A tryptophan on a loop of the regulatory protein RecX from Haemophilus ducreyi marks the site considered here, beside a partly hydrophobic helix and a cluster of charged side chains. A 69-residue minibinder lays its first helix across this surface. All structures and shifts in binding described here are computed, and none has been checked by experiment.

Target sequence: MPKYTAVNYLIYLLSKRDYSEYDLRNKLIQKQYDTDEIEHAIQQAQLNNWQNDERYCASFIRYRSQQGIGPRRLKQELRLKGIKDYLISEQLQNTEIDWFSLAELLFEKKRPLDWNIKVKQKMWRFMLSRGFYNEHFSHLMDLEEVSKEYE

Starting binder: SIEEARNKVQPFFFYAKLQLRLFRREVDTNPNITIAEILEQLQKAARNISKAFKKLIEELKEDLKEELQ

Structure prediction before any mutation:
């Protein structure tokens, strides 16, 4: 028998950080709790608002964006957390995060010493891989190109 | 019996931590939160923790009663 009931283990997990419902369920499955006990624990957590996927999604977006992750990649990561597409879209639409400002911060952190077509292509791929859309950073590429011409 | 008492105390600590995390989240994620709303959320967390603490005390009193018999 596990040391804790499923509810108490769930409370332990949630005392440390937020979880999506999907991740929380998987944690309880990994601890081999009974299916009925798992569903009861999840229901209690949601009734008491200890766990909420909308809240988790909003927190995840804020946290990951501050780590330089753009909206396209955030969507991919949230799907892996089991968050429904309609909720991901709603949260990304309703966020007050300025993706242009974040793209600029990331670009500045990775600012190249030299600028040529090869470096420009590499920076483009990097910004896309971090989950930013072209519209968020294309102007930064143009400004850098002009700046280097006067050096 | 002592181990059973310790096993009752540890979940209380996790529950109290959870309640404080929920309170902190309400304060941190609402940019328009008012002092009245902060007080309301703090009182909610305090009531939940106090209720759990009282329940723990009653359970430990029952364990002590059984041990002395």

Each step modifies the parent sequence, meaning the best design so far. The first combines P11->F and R21->Y in the binder's first helix. P11 rests on target Y4 and N8, while R21 hydrogen-bonds to the target's L14 backbone, lies along S15, K16 and R17, and forms a salt bridge with D18. With both in place, binding is expected to decrease. F11 keeps the proline's partners, and Y21 meets target R17 and the D18 backbone. Losing the salt bridge may matter, but the two effects cannot be separated.

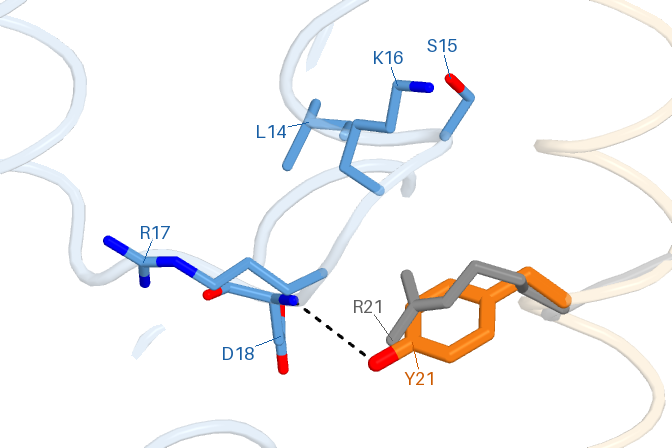
R21->Y beside target L14, S15, K16, R17 and D18, with the old side chain gray, the new one orange and the target residues blue. Only one of the repeated predictions is pictured each time, with dashes for its possible hydrogen bonds; the description keeps to bonds found in a majority of the models.

The next step pairs Y15->L with T29->Q. Binder Y15 sits against target I11 and W50, the loop tryptophan, and T29 grazes target R62. The modelled complex stays about as stable as before. L15 retains both partners, suggesting that an aliphatic side chain can serve here, and Q29 hydrogen-bonds to R62. Neither is kept.

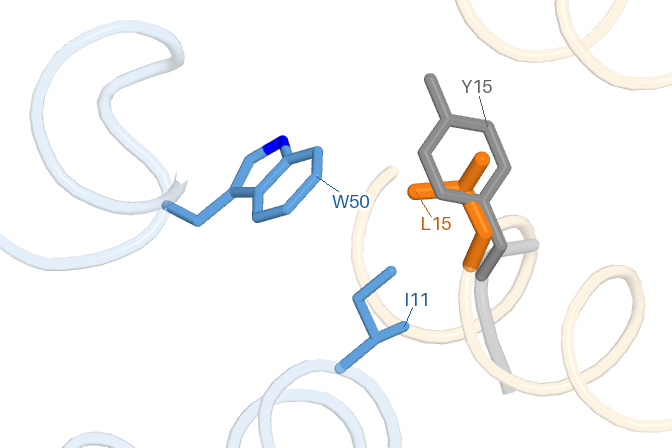
Y15->L beside target I11 and W50.

Through P11->F and L22->W, the binder is modified where it touches target Y4 and N8, and W50, respectively. Its predicted affinity falls sharply. No reliable binding arrangement emerges, so contacts cannot explain the loss, although crowding by two larger side chains is plausible.

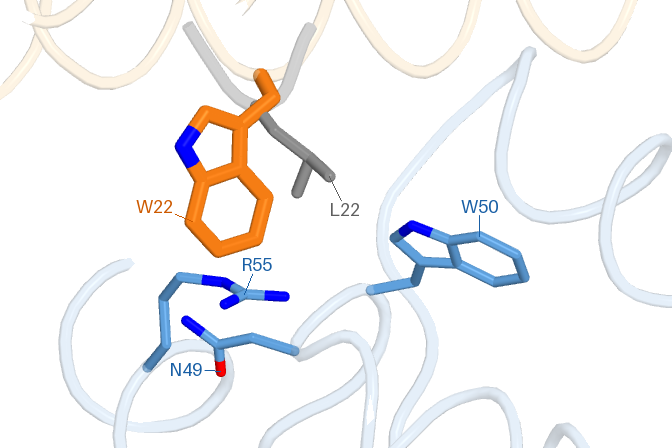
L22->W with target N49, W50 and R55.

R25->Q is tried with A46->G, which lies in the second helix without steady target contact. Binder R25 forms a salt bridge with target D18 and a hydrogen bond with S59, but lies against the target's positively charged R55. In this variant, predicted binding is stronger than in the parent sequence, and both substitutions are carried forward. Q25 hydrogen-bonds to all three residues. Relief of charge repulsion is a likely reason, though this step does not isolate it.

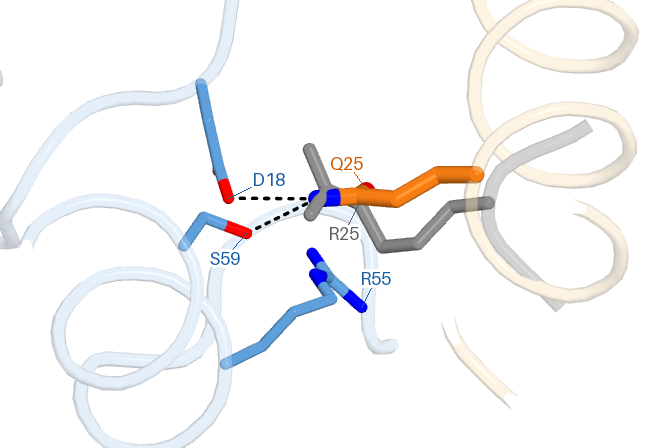
R25->Q among target D18, R55 and S59.

Q10->F and Q25->D replace two hydrogen-bonding glutamines, one facing target Y4 and the other target D18, R55 and S59. Once both are made, binding is expected to stay level, and the parent sequence stands. F10 only brushes Y4 and D25 has no lasting contact, while binder E3 and N7 engage target K3. Either these gains compensate, or the glutamines' hydrogen bonds contribute little.

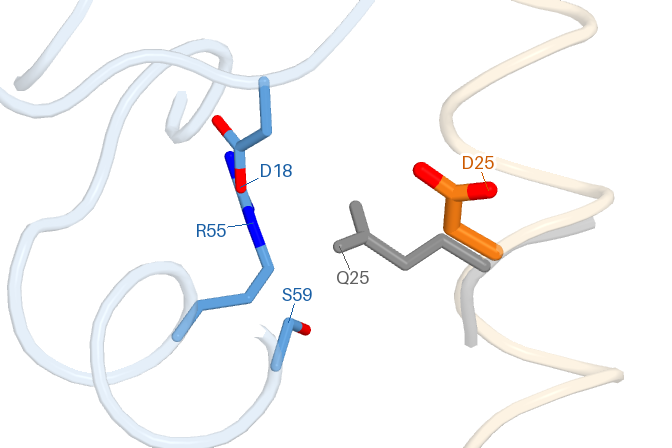
Q25->D among target D18, R55 and S59.

K17->R alters a first-helix residue resting on target S15. After this substitution, the complex is predicted to hold as before. The arginine adds a hydrogen bond to S15, apparently of little net value, and is not adopted.

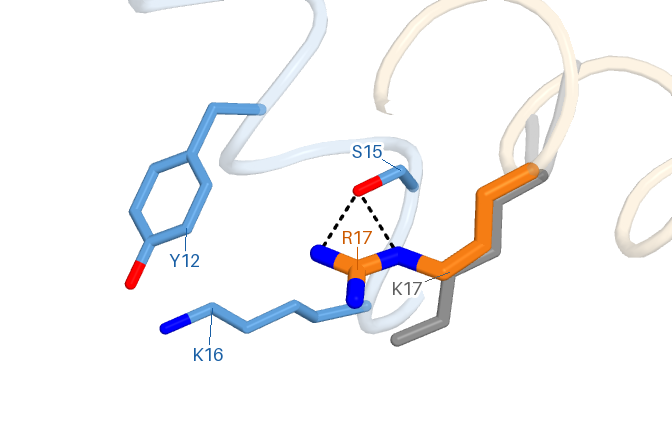
K17->R near target Y12, S15 and K16.

E59->Q removes a charge from the binder's second helix, at a position with no steady target contact. Computed affinity holds steady. The glutamine likewise finds no partner, and the parent sequence is retained.

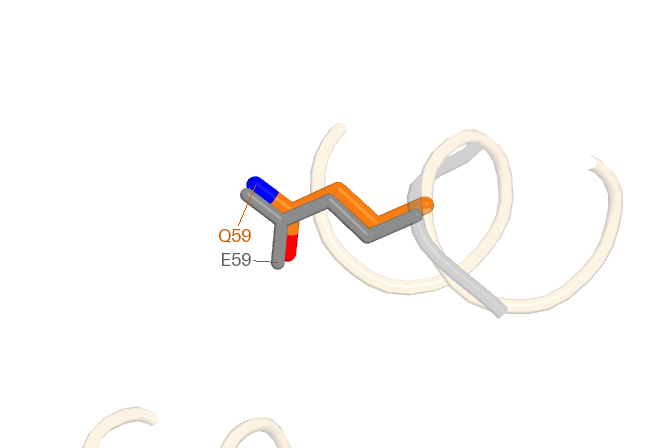
E59->Q, with no target residue near enough to draw.

I33->M changes a binder loop residue that also lacks a stable contact. In this variant, the modelled association is slightly stronger, and M33 joins the parent sequence. The methionine does not engage the target, and binder K17 loses its contact with target S15, so the contacts leave this small gain unexplained.

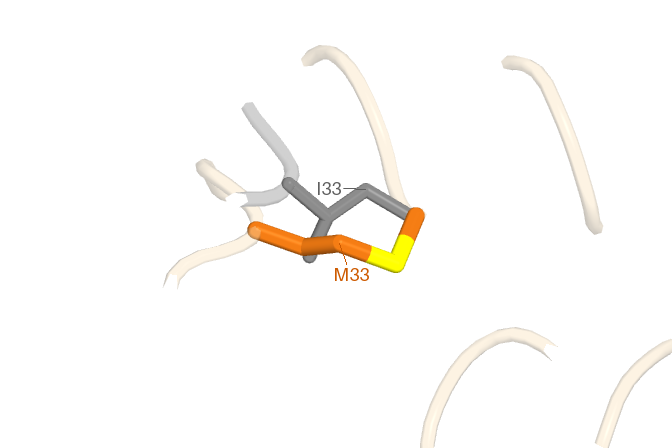
I33->M, with no target residue near enough to draw.

K17->R is then applied to the updated parent sequence, whose lysine lies near the like charge of target K16. Binding is expected to remain level. Arginine again lies against target S15 and hydrogen-bonds to it, perhaps merely replacing a bond to water, and lysine is retained.

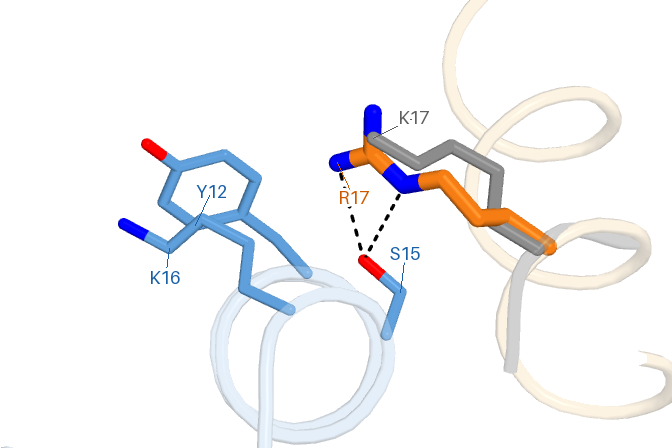
K17->R with target Y12, S15 and K16.

Q10->V replaces the binder's hydrogen-bonding partner for target Y4. The predicted complex remains about as stable, and the substitution is set aside. Valine scarcely reaches Y4, which suggests, as the phenylalanine variant does, that this hydrogen bond is dispensable.

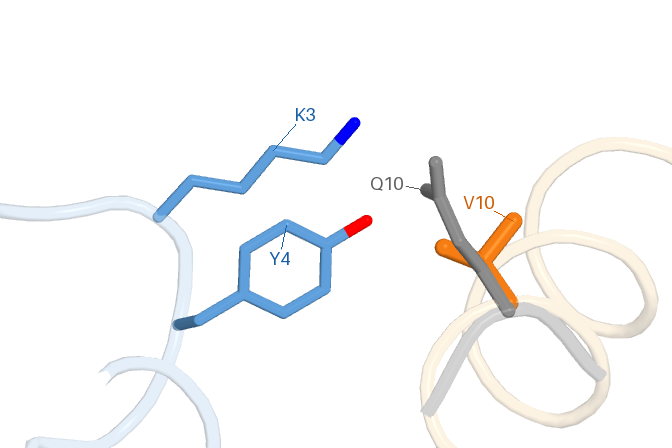
Q10->V beside target K3 and Y4.

Through Q25->R, the binder regains its original residue where glutamine hydrogen-bonds to target D18, R55 and S59. Its predicted affinity falls. This happens although binder R25 and R21 both form salt bridges with D18. R25 again brings positive charge close to R55, a cost that probably outweighs the pairing.

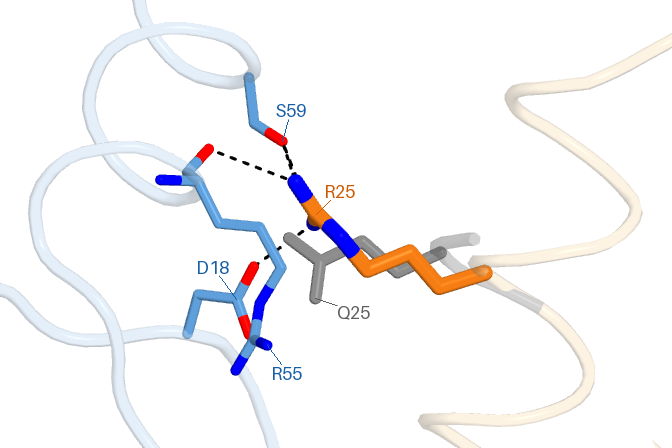
Q25->R among target D18, R55 and S59.

P11->V replaces a first-helix proline that now touches only target N8. In this variant, binding is predicted to be stronger, and V11 enters the parent sequence. Valine contacts both Y4 and N8 of the target, binder N7 settles against Y4, and binder F14 reaches target I11, although Q10 loses its hydrogen bond. Better packing and a restored backbone amide in the helix may both help. Phenylalanine also restores that amide, yet appears only in unfavorable pairs, so compact size may matter too.

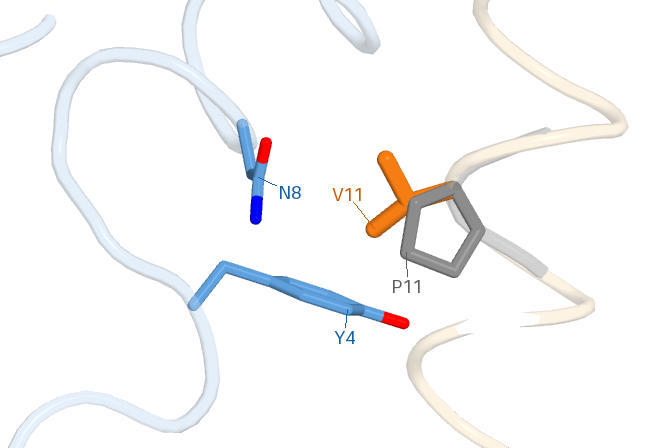
P11->V beside target Y4 and N8.

S50->E adds a negative charge to the binder's second helix, where serine has no persistent target contact. Binding is expected to match the parent sequence. Glutamate also finds no partner, probably explaining the indifference, and is not kept.

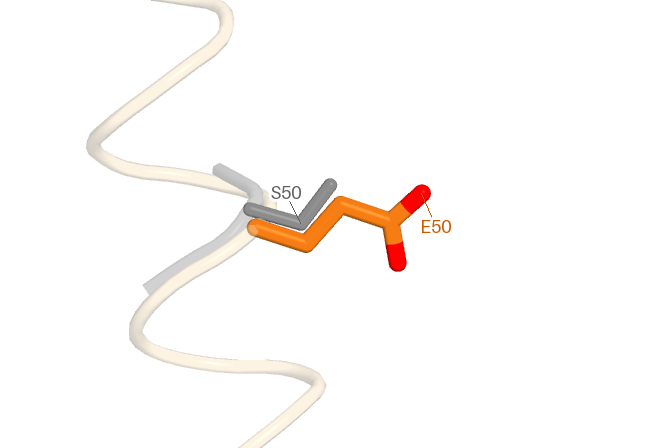
S50->E, with no target residue near enough to draw.

K17->Q neutralizes the binder lysine lying against target S15. The computed complex holds as before, so lysine stays. Glutamine only skims target S15 and K16, and together with the arginine results this suggests that the position contributes little.

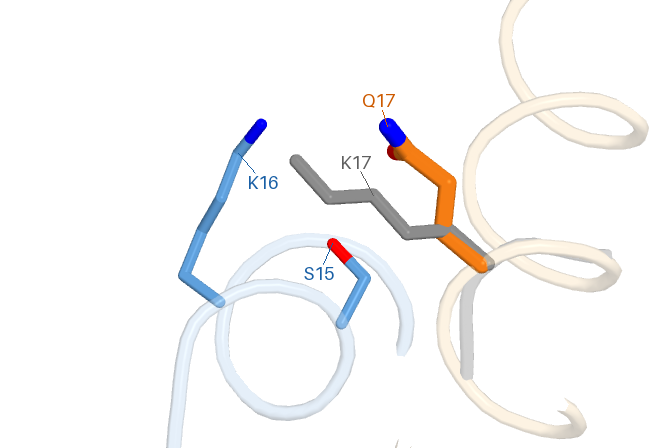
K17->Q near target S15 and K16.

With F14->H, the binder receives a more polar ring where phenylalanine covers target I11 and Y12. Its predicted affinity is essentially unchanged. Histidine keeps both contacts, implying that either flat ring suffices, and the parent sequence stands.

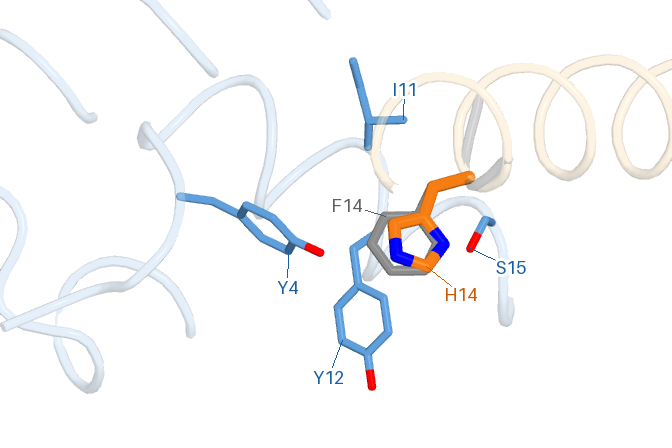
F14->H with target Y4, I11, Y12 and S15.

Q25->R is revisited with V11 present, where binder Q25 hydrogen-bonds to target D18 and S59 and leans on R55. In this variant, predicted binding is weaker than in the parent sequence. Arginine recovers the D18 salt bridge and keeps the other two partners, again suggesting that a long cationic side chain is poorly suited beside R55.

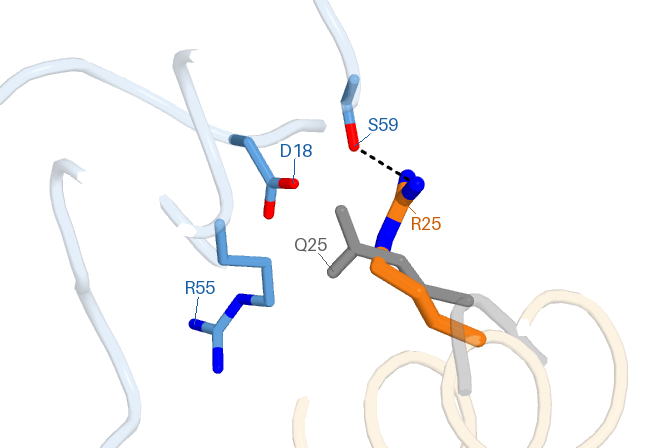
Q25->R beside target D18, R55 and S59.

The best design overall carries P11->V, R25->Q, I33->M and A46->G. It is predicted to bind far better than the starting binder, with a confidently modelled interface.

Final binder: SIEEARNKVQVFFFYAKLQLRLFRQEVDTNPNMTIAEILEQLQKAGRNISKAFKKLIEELKEDLKEELQ

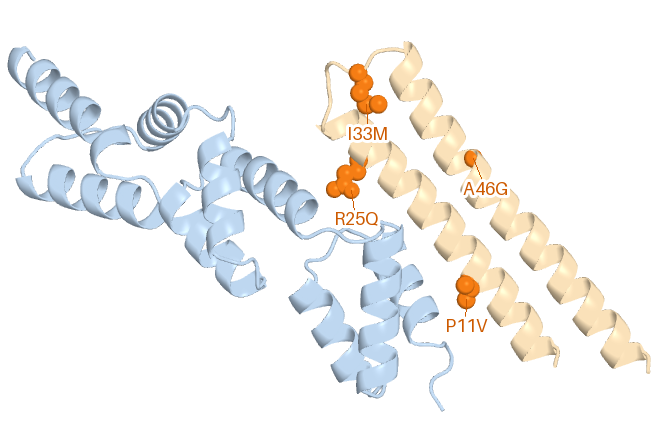
The whole final complex, with the target pale blue, the binder pale orange and the side chains that differ from the start as orange spheres.

The predictions favor a binder helix with a hydrophobic face and a polar end. Binder position 11 suits a compact nonpolar residue against target Y4 and N8. Position 14 accepts phenylalanine or histidine over target I11 and Y12, and position 15 accepts tyrosine or leucine against target I11 and W50. Binder L18 and L22 complete the cover of W50, though neither is varied alone. At the polar end, binder R21 hydrogen-bonds to the target's L14 backbone, and position 25 favors neutral glutamine among target D18, R55 and S59. Binder positions 10 and 17 tolerate the substitutions tried.

The predictions disfavor arginine at binder position 25 despite its salt bridge, and prefer valine to proline at 11. They also caution against large aromatic residues at 11, 21 and 22, although that evidence comes only from paired substitutions.